Tuning a minibinder against a Streptomyces acyl carrier protein

The starting design is a 92-residue helical minibinder. Its second, third and fourth helices lie against the target, an acyl carrier protein from Streptomyces, with hydrophobic side chains at the center and charged ones around the rim. Every structure and binding outcome here is computed, not measured.

Target: MIEDIVSAVVGRPVAAEDNFYDLGGTSLQAIRICTRIRKEAGVRISPEALFNSENIGEFAAAVAELRHAS

Starting binder: SIREKILKRLLSMSREELIELLHKAKKEEDELSSMILEFRANPPKDPKLKALWEKTKKDAKNVSIFVIMIISVLAGGSEEGMLKIVEEMEAQ

Here is the predicted structure of the unmutated complex.
Amino acid sequence: MIEDIVSAVVGRPVAAEDNFYDLGGTSLQAIRICTRIRKEAGVRISPEALFNSENIGEFAAAVAELRHAS
Amino acid sequence: SIREKILKRLLSMSREELIELLHKAKKEEDELSSMILEFRANPPKDPKLKALWEKTKKDAKNVSIFVIMIISVLAGGSEEGMLKIVEEMEAQ
Repeated sequence: MIEDIVSAVVGRPVAAEDNFYDLGGTSLQAIRICTRIRKEAGVRISPEALFNSENIGEFAAAVAELRHAS
Repeated sequence: SIREKILKRLLSMSREELIELLHKAKKEEDELSSMILEFRANPPKDPKLKALWEKTKKDAKNVSIFVIMIISVLAGGSEEGMLKIVEEMEAQ
């Protein structure tokens, strides 16, 4: 789910090992990604978290943790 | 913290000042992103260029976070408002 959302927004295939900024990810795309995560998963996560994560897998784990904590 | 100090300053600014700062910060983000894409396309072996690449990524990350903070303040923390600003910027 998270990797698919990121892939759809950045317009390229995404693996868990990929770093968002190395993919060419931008601030505006990060906002779009988090908006979709809120809409599709009901999780509120700051777009800043995407840049503070080492890779997409780490970001996805953070989303999953917030989802289960709620 | 540095983030809290930045946010406090942004909250004290007028809407016009924030919009001007947003455009400047976004331009800086675009310039740094171009450098990163060039590095990625031609990964350097020279240690000085590798160090520049790492510094550029760190700077770009900070600028990207700064852009997000500005948009958040302009939108009053509203996800809908932030998305609207993103859509307006991408349409230009």

Each candidate carries mutations in the binder and is compared with the baseline, the best design so far. Mutations are carried forward only when the candidate is predicted to improve on it.

For binding, is Ile68→Phe with Val86→His an upgrade or a downgrade? Ile68 touches target Ser27, Ile31, Pro47, Glu48 and Phe51, while Val86 meets target Leu28, Ile31 and Arg32. A predicted downgrade. Phe68 loses target Ser27, and His86 keeps only target Leu28, adding a backbone hydrogen bond. Both rings may be too bulky here.

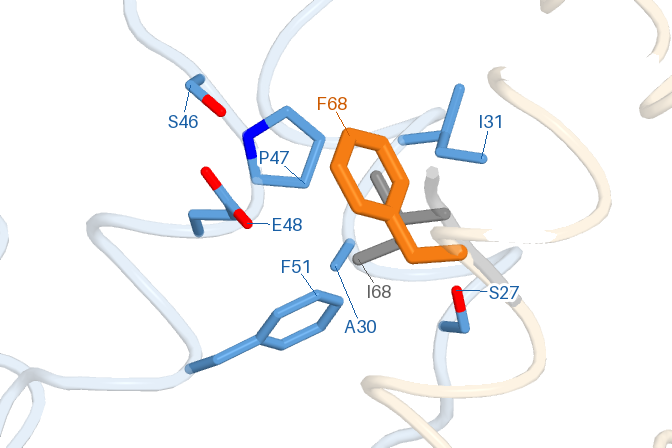
Ile68→Phe near target Ile31, Pro47 and Phe51, with the old side chain gray, the new one orange and target residues blue. Here and below, any dashes link polar atoms that lie close in one sampled model; the text counts only contacts that most of the models share.

Is the interaction likely to be reinforced by Lys26→Ser and Lys61→Thr? Lys26 rests on target Leu28, and Lys61 touches target Phe51 and hydrogen-bonds to Asn52. No, it is likely left as is. Ser26 makes no lasting contact and Thr61 keeps only target Phe51, so both lysines seem dispensable.

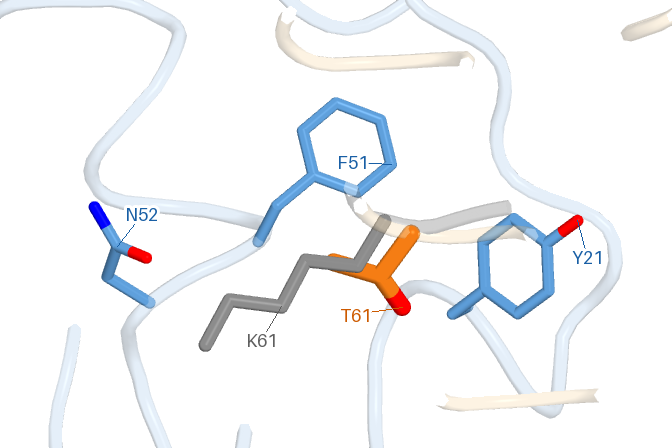
Lys61→Thr near target Tyr21, Phe51 and Asn52.

Does a candidate with Lys26→Pro and Ser33→Ala gain or lose affinity? Lys26 leans on target Leu28, and Ser33 grazes target Tyr21. It loses a great deal of predicted affinity. Neither replacement holds a contact. Since serine is tolerated at 26, proline may be distorting the second helix, though losing the Ser33 hydroxyl could also matter.

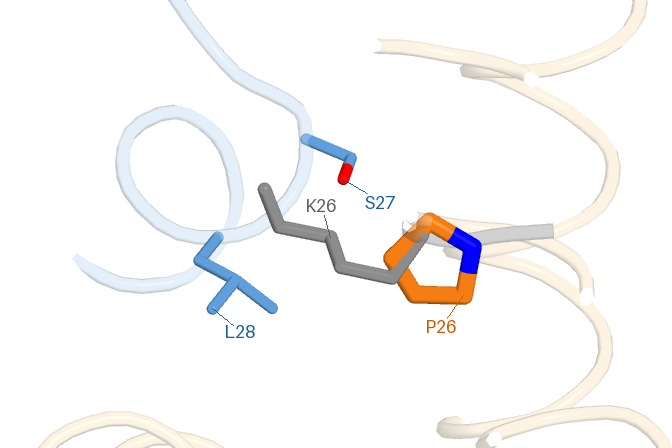
Lys26→Pro near target Ser27 and Leu28.

What do Ser64→Thr and Glu87→Leu do to target engagement? Ser64 sits against target Phe51, and Glu87 only brushes target Arg32. Probably weaker engagement. Thr64 adds a contact with target Ser27, while Leu87 stays clear. The extra methyl may crowd a tight spot, or the acid near the arginine may be missed.

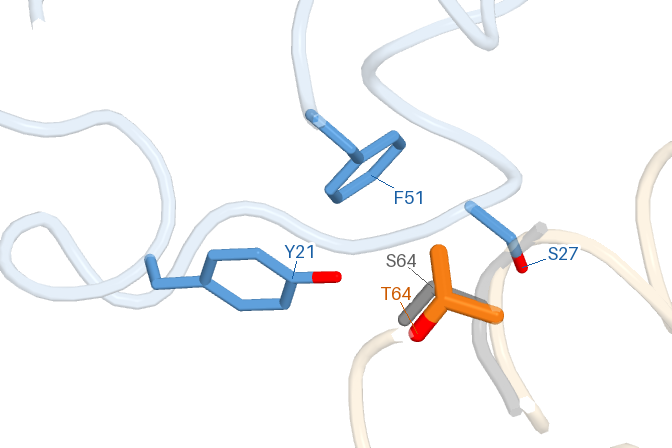
Ser64→Thr near target Tyr21, Ser27 and Phe51.

Quick check on Glu29→Tyr with Lys61→Glu: gain, loss or wash? Glu29 hydrogen-bonds to the backbone and side chain of target Ser27, and Lys61 contacts target Phe51 and Asn52. A predicted loss. Tyr29 moves to target Gly25, Thr26 and Phe51, and Glu61 hardly reaches the target. A ring probably cannot replace the carboxylate's paired hydrogen bonds.

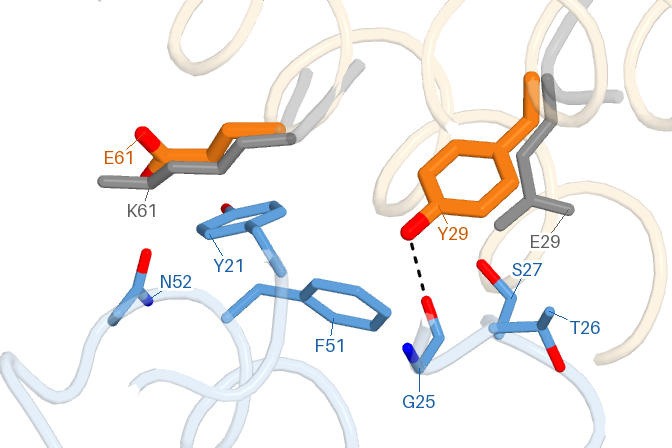
Glu29→Tyr and Lys61→Glu near target Gly25, Ser27, Phe51 and Asn52.

Would Glu29→Ile with Leu83→Glu be an upgrade or a downgrade? Glu29 holds target Ser27, while Leu83 lightly touches target Ile31, Arg32 and Thr35. A large downgrade in the model. Glu83 forms salt bridges with target Arg38 and Lys39, but Ile29 has no side-chain hydrogen bonds to offer. The new charge pairs apparently cannot compensate.

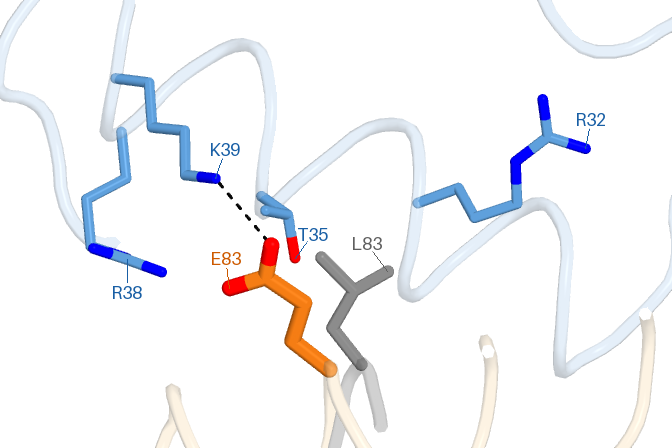
Leu83→Glu near target Thr35, Arg38 and Lys39.

Are Ala60→Thr and Met82→Tyr likely to reinforce the interaction? Ala60 lies against target Tyr21, and Met82 against target Ile31. No, they likely leave it unchanged. Thr60 hydrogen-bonds to target Tyr21 and Tyr82 keeps the methionine's contact, but binder Arg40 lets go of target Asp22. Gains and losses may cancel.

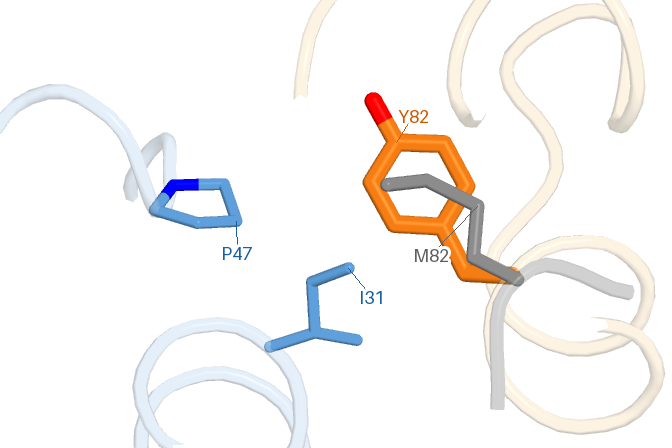
Met82→Tyr near target Ile31 and Pro47.

Is affinity gained or lost with Glu29→Lys and Leu83→His? Glu29 bonds to target Ser27, and Leu83 skims target Ile31, Arg32 and Thr35. Predicted affinity is lost. His83 settles on target Thr35, but Lys29 merely grazes target Tyr21. Lysine cannot accept hydrogen bonds as glutamate does, which is a likely cause.

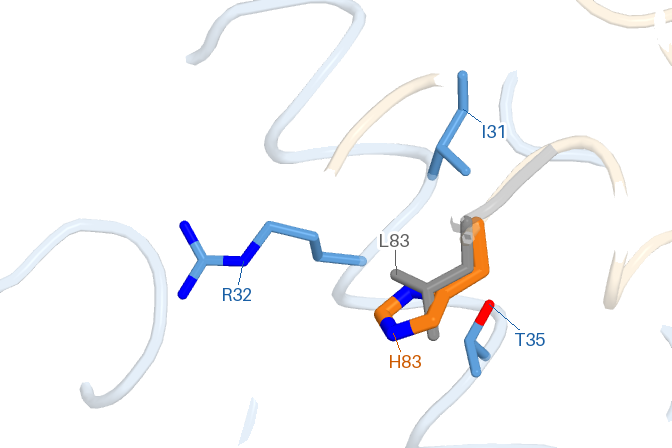
Leu83→His near target Ile31, Arg32 and Thr35.

What follows for engagement from Arg40→Glu and Glu79→Ile? Arg40 hydrogen-bonds to the backbone of target Asp22, close to the like-charged Arg12, and Glu79 forms a salt bridge with target Arg38. Probably far weaker engagement. No reliable bound arrangement emerges, so new contacts are unknown. An acid at 40 might be repelled by target Asp22 just as the other mutation removes a charge pair.

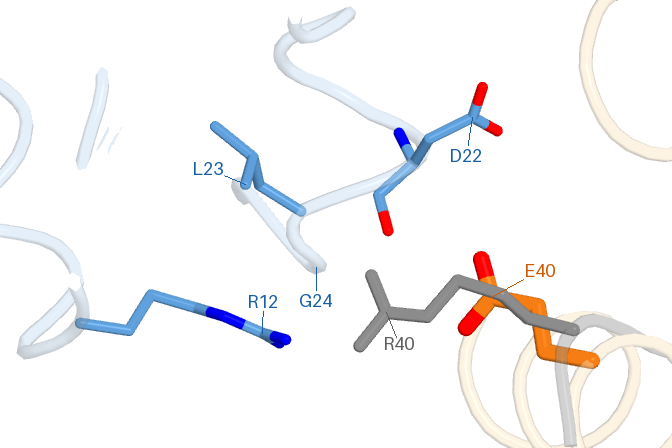
Arg40→Glu, overlaid on the baseline's pose, near target Arg12 and Asp22.

Gain, loss or wash for Val67→Asp with Met69→Ile? Val67 presses on target Ser27, and Met69 scarcely reaches target Glu48. A large predicted loss. The model cannot place this binder with confidence. Burying a charge in the middle of the interface is a plausible cause.

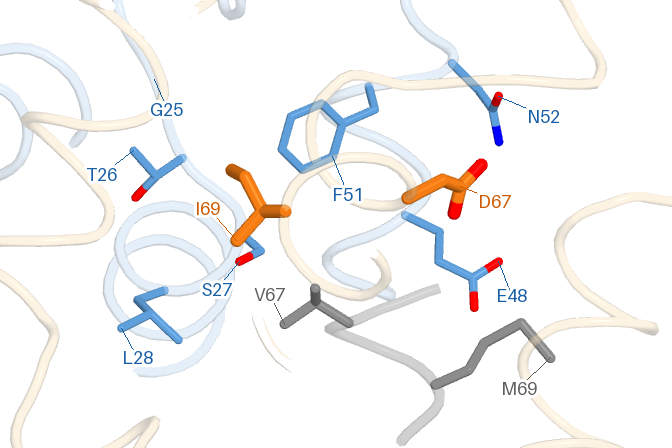
Val67→Asp and Met69→Ile, overlaid on the baseline's pose, near target Ser27 and Glu48.

Does Ile36→Met with Leu83→Met make an upgrade or a downgrade? Ile36 rests on target Tyr21, and Leu83 falls just short of firm contact with target Ile31, Arg32 and Thr35. A predicted upgrade, and this candidate becomes the baseline. Met36 retains its partner, and Met83 sits firmly against all three of its neighbors. Methionine's flexible reach may fill a gap, though neither mutation is tested alone.

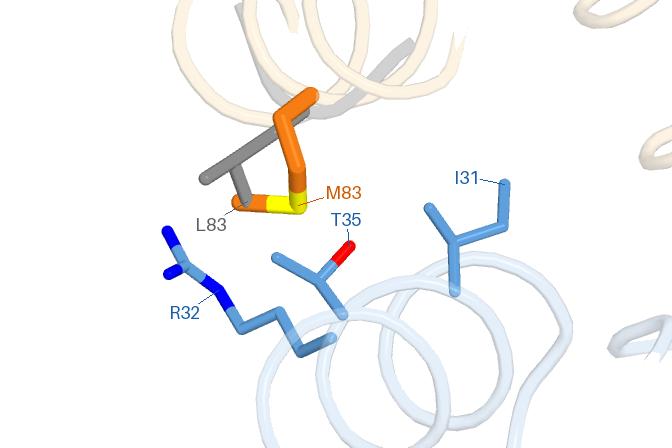
Leu83→Met near target Ile31, Arg32 and Thr35.

Is the interaction likely to be reinforced by Ala60→Glu and Glu79→Pro? Ala60 touches target Tyr21, while Glu79 touches target Thr35 and pairs with Arg38. No, it likely stays about level. Glu60 hydrogen-bonds to target Tyr21, and Pro79 lies against target Arg38 and Arg44. The salt bridge seems replaceable, at least in this combination.

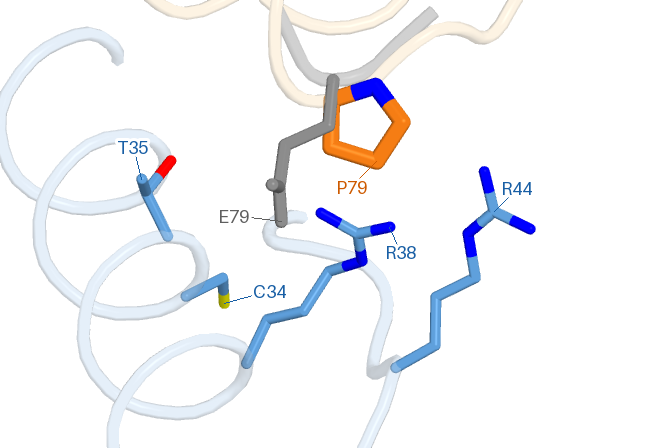
Glu79→Pro near target Thr35, Arg38 and Arg44.

Does the binder gain or lose affinity with Arg9→Lys and Ser14→Thr? Neither original residue has a lasting contact with the target. Predicted affinity is essentially unchanged. The replacements make no steady contact either, as suits conservative swaps away from the interface.

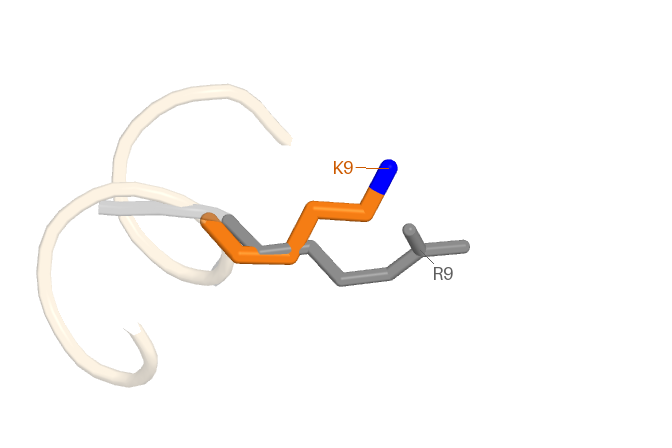
Arg9→Lys, with no target residue close enough to be drawn.

How does engagement respond to Arg3→Tyr and Glu29→Lys? Arg3 forms a salt bridge with target Glu48, and Glu29 hydrogen-bonds to target Ser27. It is probably much weaker. Tyr3 loses touch, Lys29 only brushes target Gly25 and Thr26, and binder Lys57 gives up its salt bridge to target Asp22. Every replacement of Glu29 has accompanied a setback, which points to its hydrogen bonds.

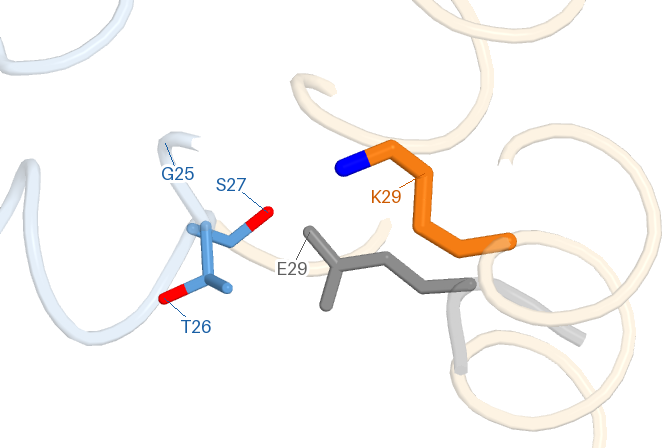
Glu29→Lys near target Gly25, Thr26 and Ser27.

Quick check on Arg3→His with Ile68→Ala: gain, loss or wash? Arg3 pairs with target Glu48, and Ile68 spans target Ser27, Ile31, Pro47, Glu48 and Phe51. A predicted gain, making this the new baseline. His3 has no lasting contact and Ala68 keeps only target Phe51. However, binder Glu29 nestles against target Thr26 and Ser27, and binder Ser33 hydrogen-bonds to the backbone of target Gly24. A smaller residue at 68 may let the binder seat better, consistent with the phenylalanine result, though His3 could contribute.

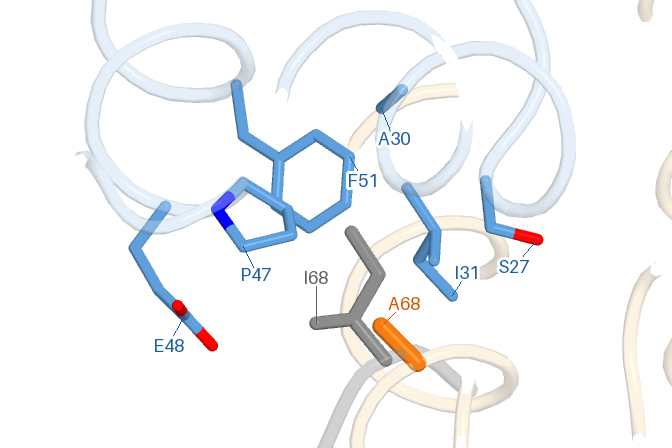
Ile68→Ala near target Ile31, Pro47 and Phe51.

Is Leu37→Val with Glu87→Lys an upgrade or a downgrade? In this baseline, Leu37 contacts target Arg12 and Gly24, and Glu87 is at the edge of target Arg32. A steep predicted downgrade. Val37 loses both contacts, and the nearby links from binder Ser33 to target Gly24 and binder Arg40 to target Asp18 disappear. Valine may be too short, while Lys87, still grazing target Arg32, may repel it.

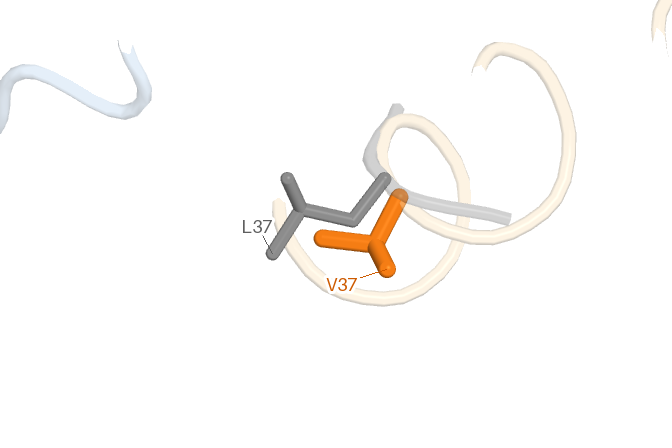
Leu37→Val, with the earlier binder overlaid on the new pose and no target residue close enough to be drawn.

Are Glu79→Met and Val86→Leu likely to reinforce the interaction? Glu79 now forms salt bridges with target Arg38 and Arg44, and Val86 sits on target Leu28 and Ile31. No, they likely undermine it. Met79 makes only glancing contacts, and Leu86 keeps valine's partners. The lost charge pairs may matter, but proline was tolerated at 79, so crowding at 86 is also plausible.

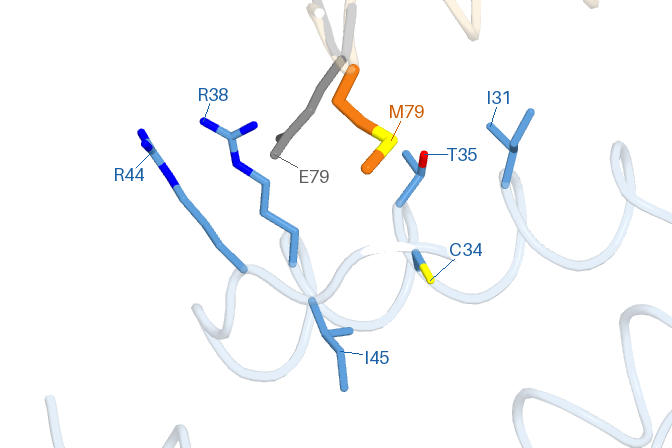
Glu79→Met near target Thr35, Arg38 and Arg44.

Do Val67→Thr and Ile71→Thr bring a gain or a loss of affinity? Val67 rests on target Ser27, and Ile71 on target Ile31. Predicted affinity falls sharply, and no dependable placement is found. Threonine resembles valine in shape, so the likely problem is putting hydroxyls into a hydrophobic center.

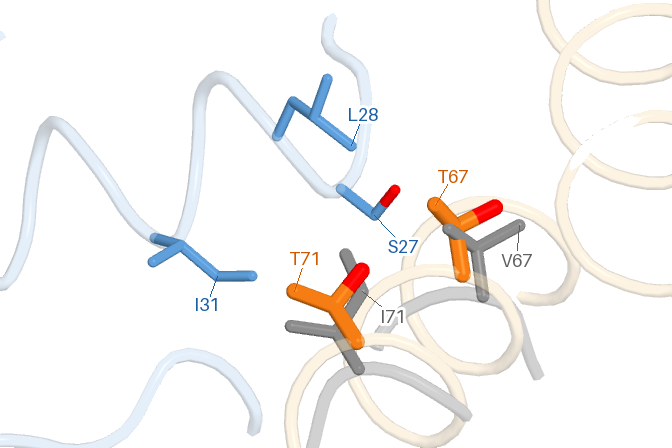
Val67→Thr and Ile71→Thr, overlaid on the baseline's pose, near target Ser27, Leu28 and Ile31.

The best design overall carries Ile36→Met, Leu83→Met, Arg3→His and Ile68→Ala. It is predicted to bind far better than the start, with a confidently modeled interface.

Final binder: SIHEKILKRLLSMSREELIELLHKAKKEEDELSSMMLEFRANPPKDPKLKALWEKTKKDAKNVSIFVAMIISVLAGGSEEGMMKIVEEMEAQ

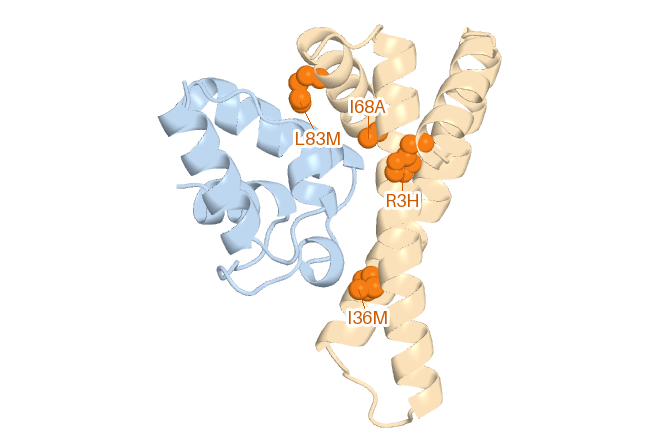
The final complex, with the target pale blue, the binder pale orange and side chains that differ from the start as orange spheres.

Because the mutations come in pairs, lessons about single positions remain inferences. The predictions favor a snug hydrophobic center over target Ser27, Leu28 and Ile31, supplied by binder Val67, Ile71 and Val86. They favor small residues at binder positions 64 and 68, flexible methionines at 36 and 83, and leucine at 37 to reach target Arg12 and Gly24.

The clearest polar preference is for binder Glu29, hydrogen-bonded to target Ser27 and supported by binder Ser33 at target Gly24. Around the rim, the favored design sets basic Arg40 and Lys57 against target Asp18 and Asp22, and acidic Glu79 and Glu90 against target Arg38, Arg44 and Arg32. Binder positions 9, 14, 60 and 82 appear tolerant.

The predictions argue against replacing binder Glu29 or Glu87, polar groups at 67 or 71, extra bulk at 68 or 86, proline at 26 and an acid at 40. On this target, good fit appears to matter more than added contacts.